The target is the ribosome maturation factor RimP from Bacteroidota.

Target sequence: MISKELVNQHIEEWINNKPFFLVDLNISTDLRIAIEIESVEGNVSIDDCADLSKHVESCLNTLDADFSLDVSSAGIGQPFKVFRQYQKHLGEAVDVRLKNGQKLTGTLLNCDEEKFCLSVQRKVKPEGAKRPKLVEQQECYTHEETVSVSSKIIF

Starting binder: QSLRERFEELMEEAEEIVEELKERFFPDDDYRMRVSLEDDDEDDIFYVRVEVIDDDGNEVRITASNNGGYSVHRPRRRRRR

Predicted complex (target, then binder):
Amino acid sequence: MISKELVNQHIEEWINNKPFFLVDLNISTDLRIAIEIESVEGNVSIDDCADLSKHVESCLNTLDADFSLDVSSAGIGQPFKVFRQYQKHLGEAVDVRLKNGQKLTGTLLNCDEEKFCLSVQRKVKPEGAKRPKLVEQQECYTHEETVSVSSKIIF
Amino acid sequence: QSLRERFEELMEEAEEIVEELKERFFPDDDYRMRVSLEDDDEDDIFYVRVEVIDDDGNEVRITASNNGGYSVHRPRRRRRR
């Protein structure tokens, strides 16, 4: 039978000695298999997706089961799903949506299992100042209070 | 940028994708291809979809987006008598 454990095993075989990591693996009850990968550095190419697709398909075709297979990569602006995506994007601009409805953009400074921290620019009016000043502040948010974090497209 | 220039750029990308992958999935030259352009008005994301099928019923659907994402889809195989 095709299981998540079996498919993951074949994905890990393909990843061995390649600069990729698994972002998501879903298998529906009617065997629609969806795999998402990302590169440790840089971007996943269409050839990478095709190569993984062919590898997994060849491994699963020895089973007497009918399935469909989708292999994809995240594009810029898609929400991060795994901790390694945060690690990949340290020092880069990210968009954050919080559960309280706030939206903010900042540079990702660090992350761990409970939280992440950003450098954000805020307009603040120091006491005695006539006009607000734009200052850079470190702000930390828990993953629990966050809806999504995604890389920001810079043009 | 004119609509013609934009269309030509996306068609060129689709052709490059197909050329890169045809030996991998379609070693014979006997296949049919359909290319379409889709957009998502809310996100300014464009998709080029390439659907290729050969005479033996092997099919691949490829999607490439202007945000750098790719998808390779292998649908269920159909049984023929």

All structures and binding changes described here are computed predictions, not measurements.

## Round 1: position 70

The replacement p.Tyr70Met, in the binder's fourth strand, leaves predicted binding about the same. Tyrosine packs against target Ser45 and Ile46. Methionine keeps the Ile46 contact and the backbone pairing with target Ser73, so the ring appears dispensable. The starting design remains the current lead.

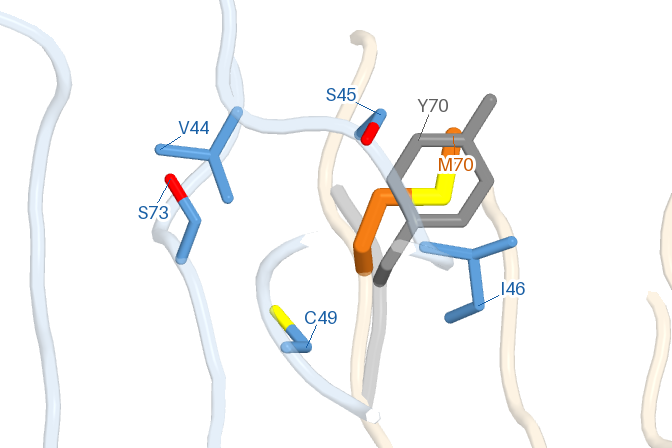
Binder p.Tyr70Met near target Ile46 and Ser73, with the old side chain gray, the new one orange and target residues blue. Throughout, dashed lines are the polar contacts of just the one model drawn; the discussion ignores those that don't recur across predictions.

## Round 2: position 71

Next along the strand, p.Ser71Ala is predicted to impair binding and is dropped. Serine hydrogen-bonds to target Asp70 and rests against target Ser72. The missing hydroxyl may matter, but the alanine variant cannot be placed reliably enough to tell.

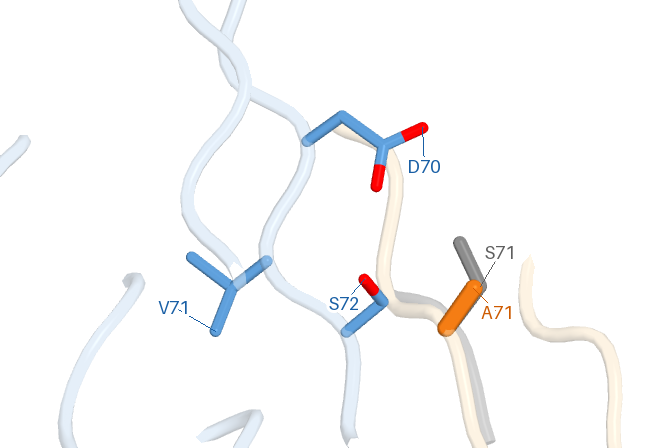
Binder p.Ser71Ala with target Asp70, Val71 and Ser72.

## Round 3: positions 17, 25 and 62

Together, p.Ile17Lys (first helix), p.Phe25Tyr (the following loop) and p.Ile62Leu (third strand) rank level with the current lead and are not kept. Lysine and leucine both touch target Ile46, as the isoleucines do, while the ring at 25 shifts from target Ala50 to Lys54.

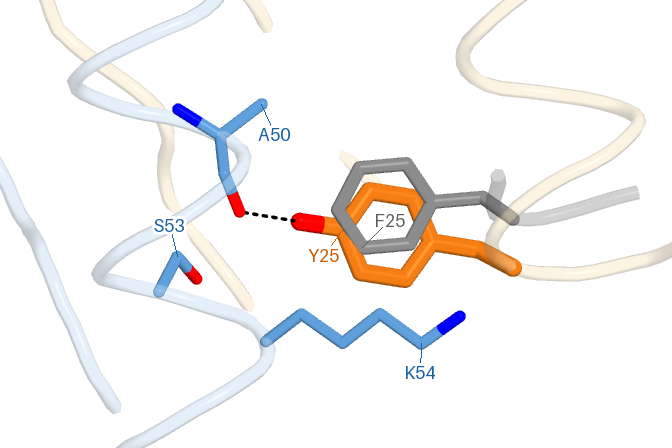
Binder p.Phe25Tyr with target Ala50, Ser53 and Lys54.

## Round 4: position 25

With p.Phe25Ile, the modelled interface is essentially unchanged, and the current lead stays. Isoleucine only grazes target Ala50, where phenylalanine packs. New contacts from binder Val72 and Arg74 to target Ser53 may compensate.

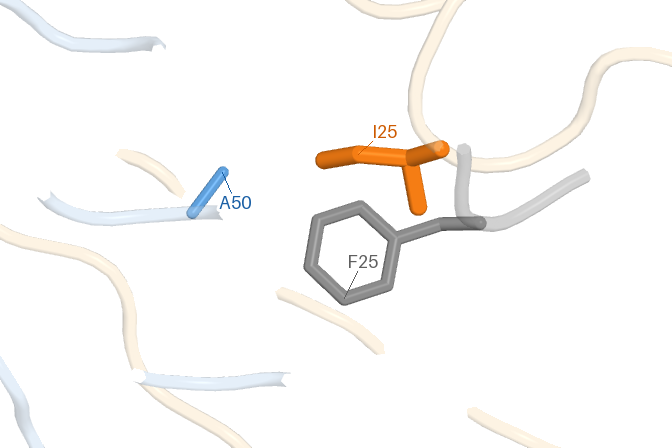
Binder p.Phe25Ile beside target Ala50.

## Round 5: position 70

The replacement p.Tyr70Val is predicted to bind far better and becomes the current lead. Valine trades target Ser45 for Val44 while keeping Ile46 and the backbone pairing with Ser73. Short, β-branched side chains favor strands, which may explain why valine helps where flexible methionine does not. The gain comes even though binder Ser71 loses its hydrogen bond to target Asp70.

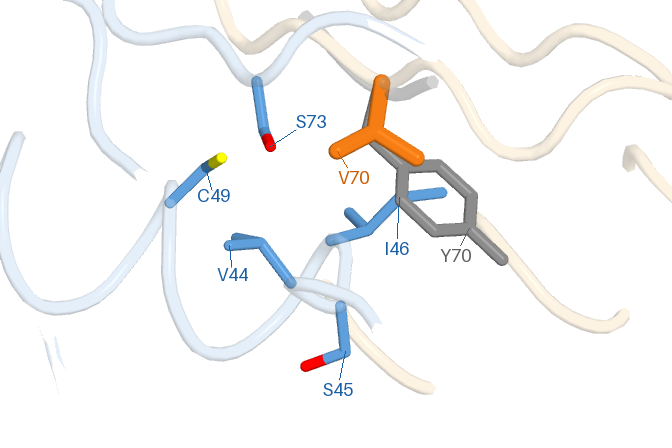
Binder p.Tyr70Val among target Val44, Ser45, Ile46 and Ser73.

## Round 6: position 20

In the first helix, p.Glu20Asp makes no appreciable difference to predicted binding and is set aside. Glutamate brushes target Ile46 and Asp47. Aspartate keeps a negative charge close to Asp47 and offers little to the hydrophobic Ile46.

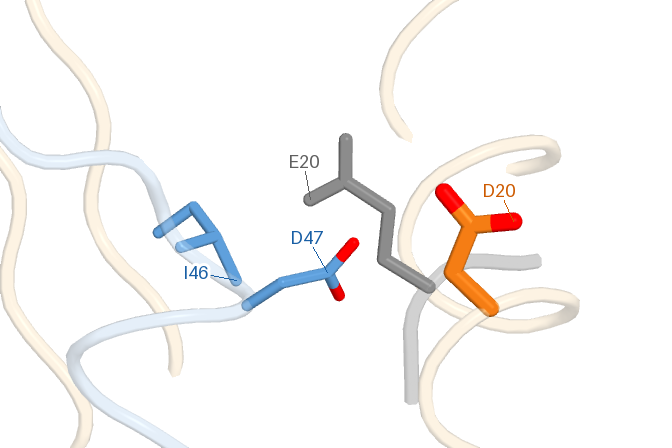
Binder p.Glu20Asp with target Ile46 and Asp47.

## Round 7: positions 24 and 67

Combining p.Arg24Ser in the first helix with p.Asn67Gln in a loop, the design scores far below the current lead, which stands. Arginine forms salt bridges with target Asp47 and Asp51; serine manages only a hydrogen bond to Asp47. Glutamine gives up asparagine's hydrogen bonds to the backbone of target Ile76 and touches target Ile153 instead. Either loss could be responsible.

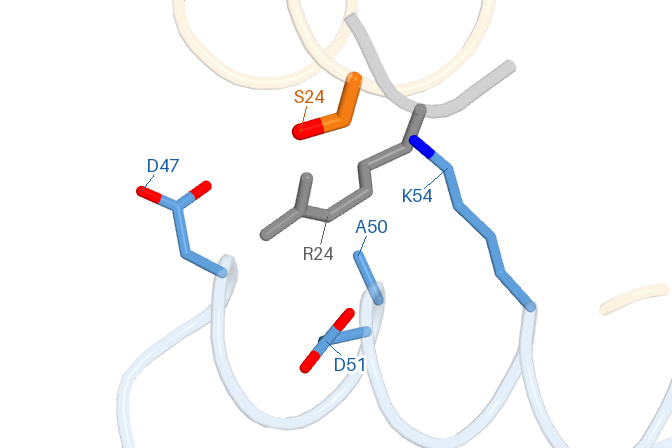
Binder p.Arg24Ser with target Asp47, Ala50, Asp51 and Lys54.

## Round 8: position 25

The loop replacement p.Phe25Trp ranks alongside the current lead and is not adopted. The larger ring leans on target Lys54 instead of Ala50, much as tyrosine does, apparently an even exchange.

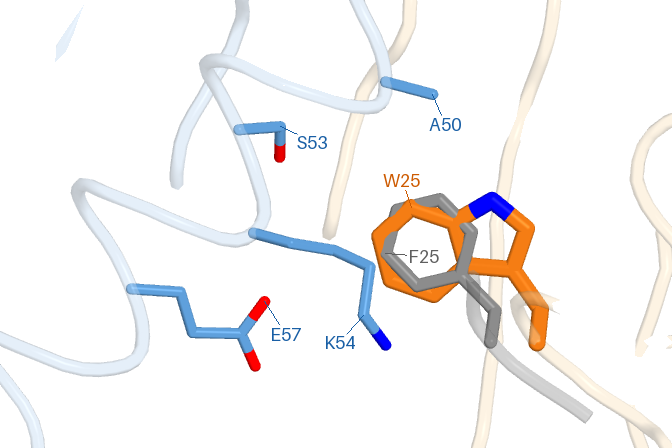
Binder p.Phe25Trp with target Ala50, Ser53, Lys54 and Glu57.

## Round 9: positions 24, 67 and 71

Under p.Arg24Ile, p.Asn67Gln and p.Ser71Trp, the modelled interface deteriorates sharply, and all three are discarded. No trustworthy pose emerges, so the new contacts are unknown. Isoleucine cannot replace arginine's salt bridges to the target's acidic helix, but the cost cannot be assigned to any one replacement.

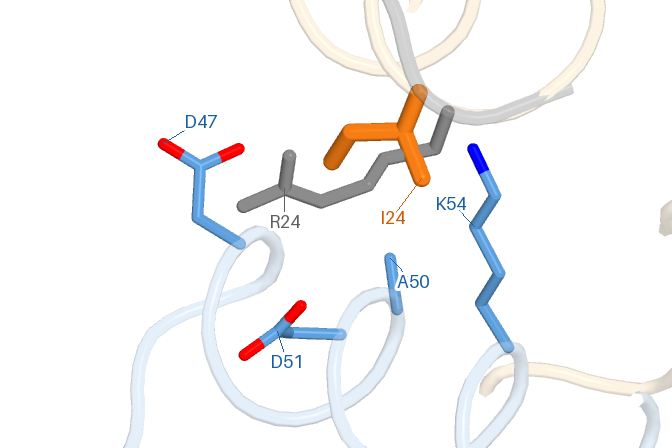
Binder p.Arg24Ile with target Asp47, Ala50, Asp51 and Lys54.

## Round 10: positions 26, 75 and 76

The loop replacement p.Phe26Ile, with p.Pro75Glu and p.Arg76Lys in the fourth strand, is predicted to improve binding, giving a new current lead. Neither residue at 26 touches the target consistently. Proline scarcely reaches target Phe67 and Ser68, whereas glutamate forms a salt bridge with target Arg32 and a hydrogen bond to Ser68.

Lysine loses arginine's contacts with target Asp30 and Asp66, but gains a salt bridge with target Glu57 and backbone pairing with Phe67. Removing proline plausibly lets the strand pairing extend, though the three replacements share the credit.

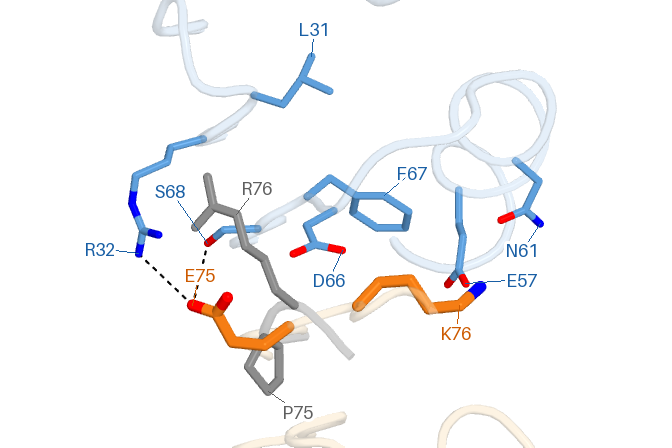
Binder p.Arg76Lys and p.Pro75Glu with target Arg32, Glu57, Phe67 and Ser68.

## Round 11: position 71

The variant p.Ser71His ranks worse, so serine stays. Histidine keeps the contact with target Ser72 and adds a hydrogen bond to target Asp70, but binder Val72 and Arg77 lose their packing on target Ala50 and Asp66. The ring may disturb how the strand sits.

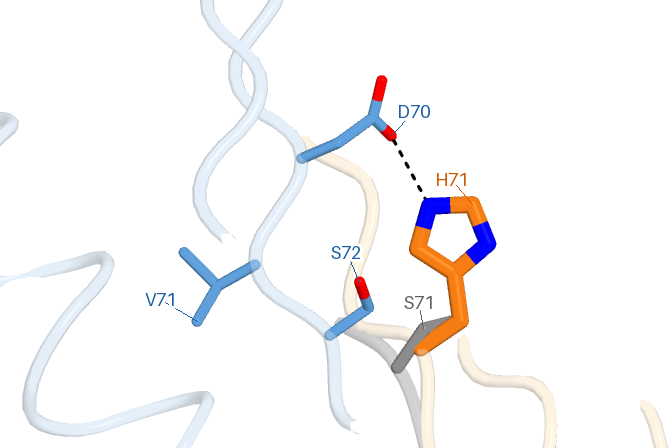
Binder p.Ser71His with target Asp70, Val71 and Ser72.

## Round 12: positions 71 and 78

Predicted binding holds steady with p.Ser71Thr and, in the binder's tail, p.Arg78Gln; neither is retained. Threonine packs on target Ser72 as serine does. Glutamine loses the salt bridge to target Asp64 but still lies against Asp64 and Ala65. Given the alanine and histidine results, position 71 seems to prefer a small hydroxyl-bearing side chain.

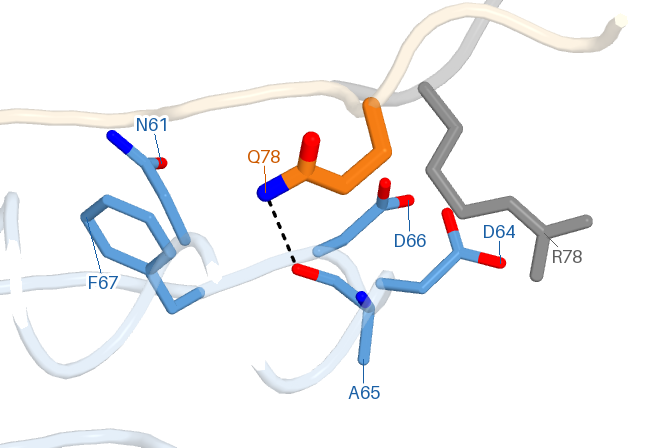
Binder p.Arg78Gln with target Asp64, Ala65 and Asp66.

## Round 13: position 25

On the updated current lead, p.Phe25Trp scores about the same and is left out. The ring moves from target Ala50 and Ser53 to Lys54 and Glu57, hydrogen-bonding to the latter. Binder Arg24 meanwhile loses its salt bridge to target Asp51, perhaps cancelling the benefit.

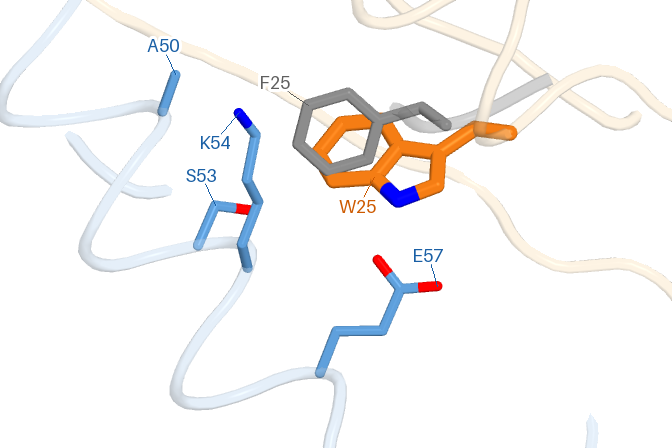
Binder p.Phe25Trp with target Ala50, Ser53, Lys54 and Glu57.

## Round 14: position 20

With p.Glu20Ile, the modelled interface improves, and this design takes over as the current lead. Glutamate puts a negative charge beside target Asp47; isoleucine removes it and packs on both Ile46 and Asp47. Relieved repulsion and added hydrophobic contact would explain why aspartate brings no such gain.

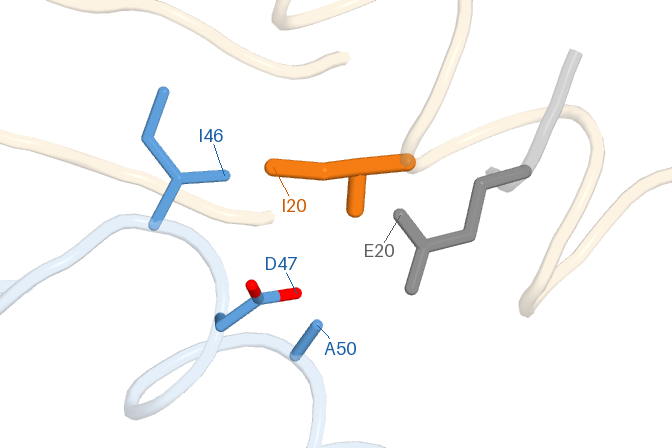
Binder p.Glu20Ile near target Ile46, Asp47 and Ala50, with the old binder laid onto the new pose.

## Round 15: position 44

In the second strand, p.Asp44Leu is predicted to bind worse and is rejected. Aspartate has no lasting target contact, while leucine reaches target Phe155. However, binder His73 and Glu75 lose contact with target Asp70 and Ser68, and binder Arg74 approaches the like-charged target Lys54. These distant changes may outweigh the new packing.

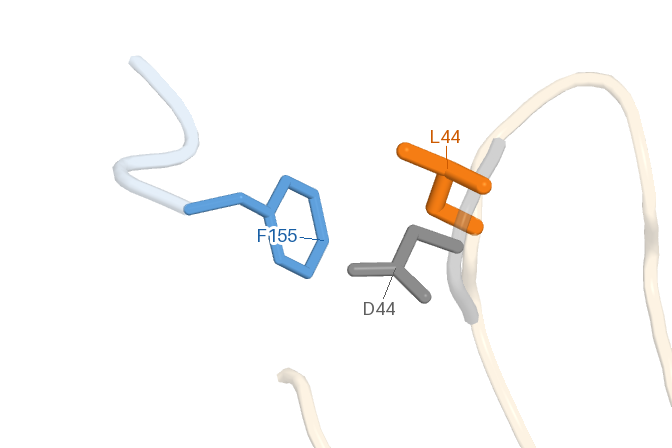
Binder p.Asp44Leu beside target Phe155.

## Round 16: positions 20 and 25

The pair p.Ile20Val and p.Phe25Trp scores above the current lead and is carried forward. Valine keeps target Ile46 but releases Asp47. Tryptophan retains phenylalanine's contacts with target Ala50 and Lys54, adds Ser53 and hydrogen-bonds to Glu57. Tryptophan alone is neutral in earlier designs and valine is never tried alone, so the gain belongs to the pair.

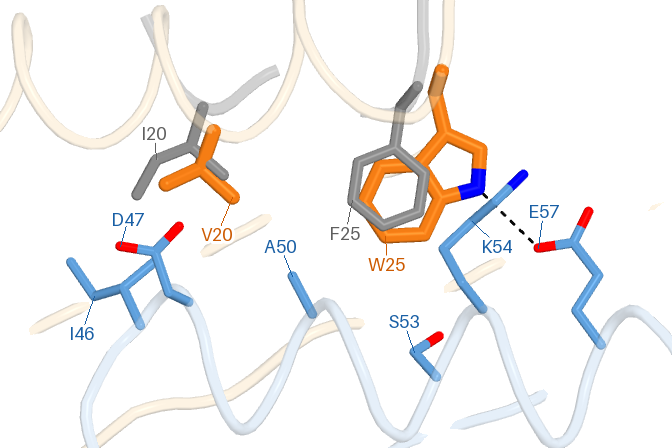
Binder p.Phe25Trp and p.Ile20Val with target Ile46, Asp47, Ala50, Ser53, Lys54 and Glu57.

## The resulting design

The round 16 design is the best overall, predicted to bind far better than the start, with a confidently modelled interface. It carries p.Glu20Val, p.Phe25Trp, p.Phe26Ile, p.Tyr70Val, p.Pro75Glu and p.Arg76Lys.

Final binder: QSLRERFEELMEEAEEIVEVLKERWIPDDDYRMRVSLEDDDEDDIFYVRVEVIDDDGNEVRITASNNGGVSVHREKRRRRR

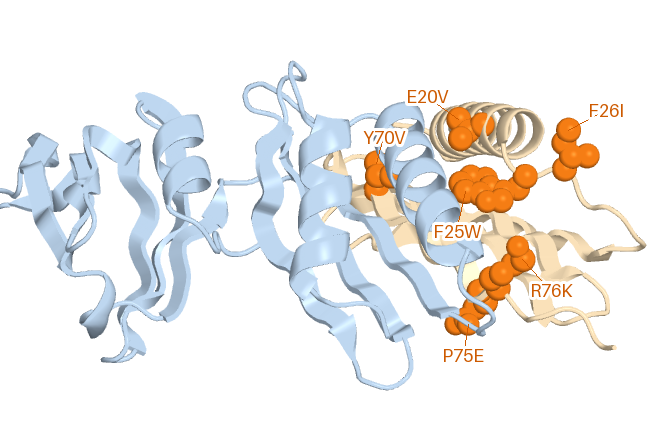
The final complex, with the target pale blue, the binder pale orange and side chains that differ from the start as orange spheres.

## What this target wants

The predictions favor a binder strand, positions 70 to 76, that pairs with the target's backbone from Ser73 to Phe67. Along it they favor valine at 70 against target Ile46 and a small hydroxyl-bearing residue at 71. In the best design, binder Arg74 and Glu75 meet the opposite charges of target Glu57 and Arg32, and Lys76 continues the pairing.

Against the target's helix, the models prefer a branched hydrophobic residue at binder position 20, with Arg24 retained to bridge target Asp47 and Asp51. Position 25 is tolerant, with tryptophan favored alongside Val20. Binder Asn67 holds the backbone of target Ile76.

The predictions argue against an acid at 20, alanine or a bulky ring at 71, leucine at 44, and replacing Arg24 and Asn67 together. An extra contact can still leave a design ranked worse when others are lost along the paired strand.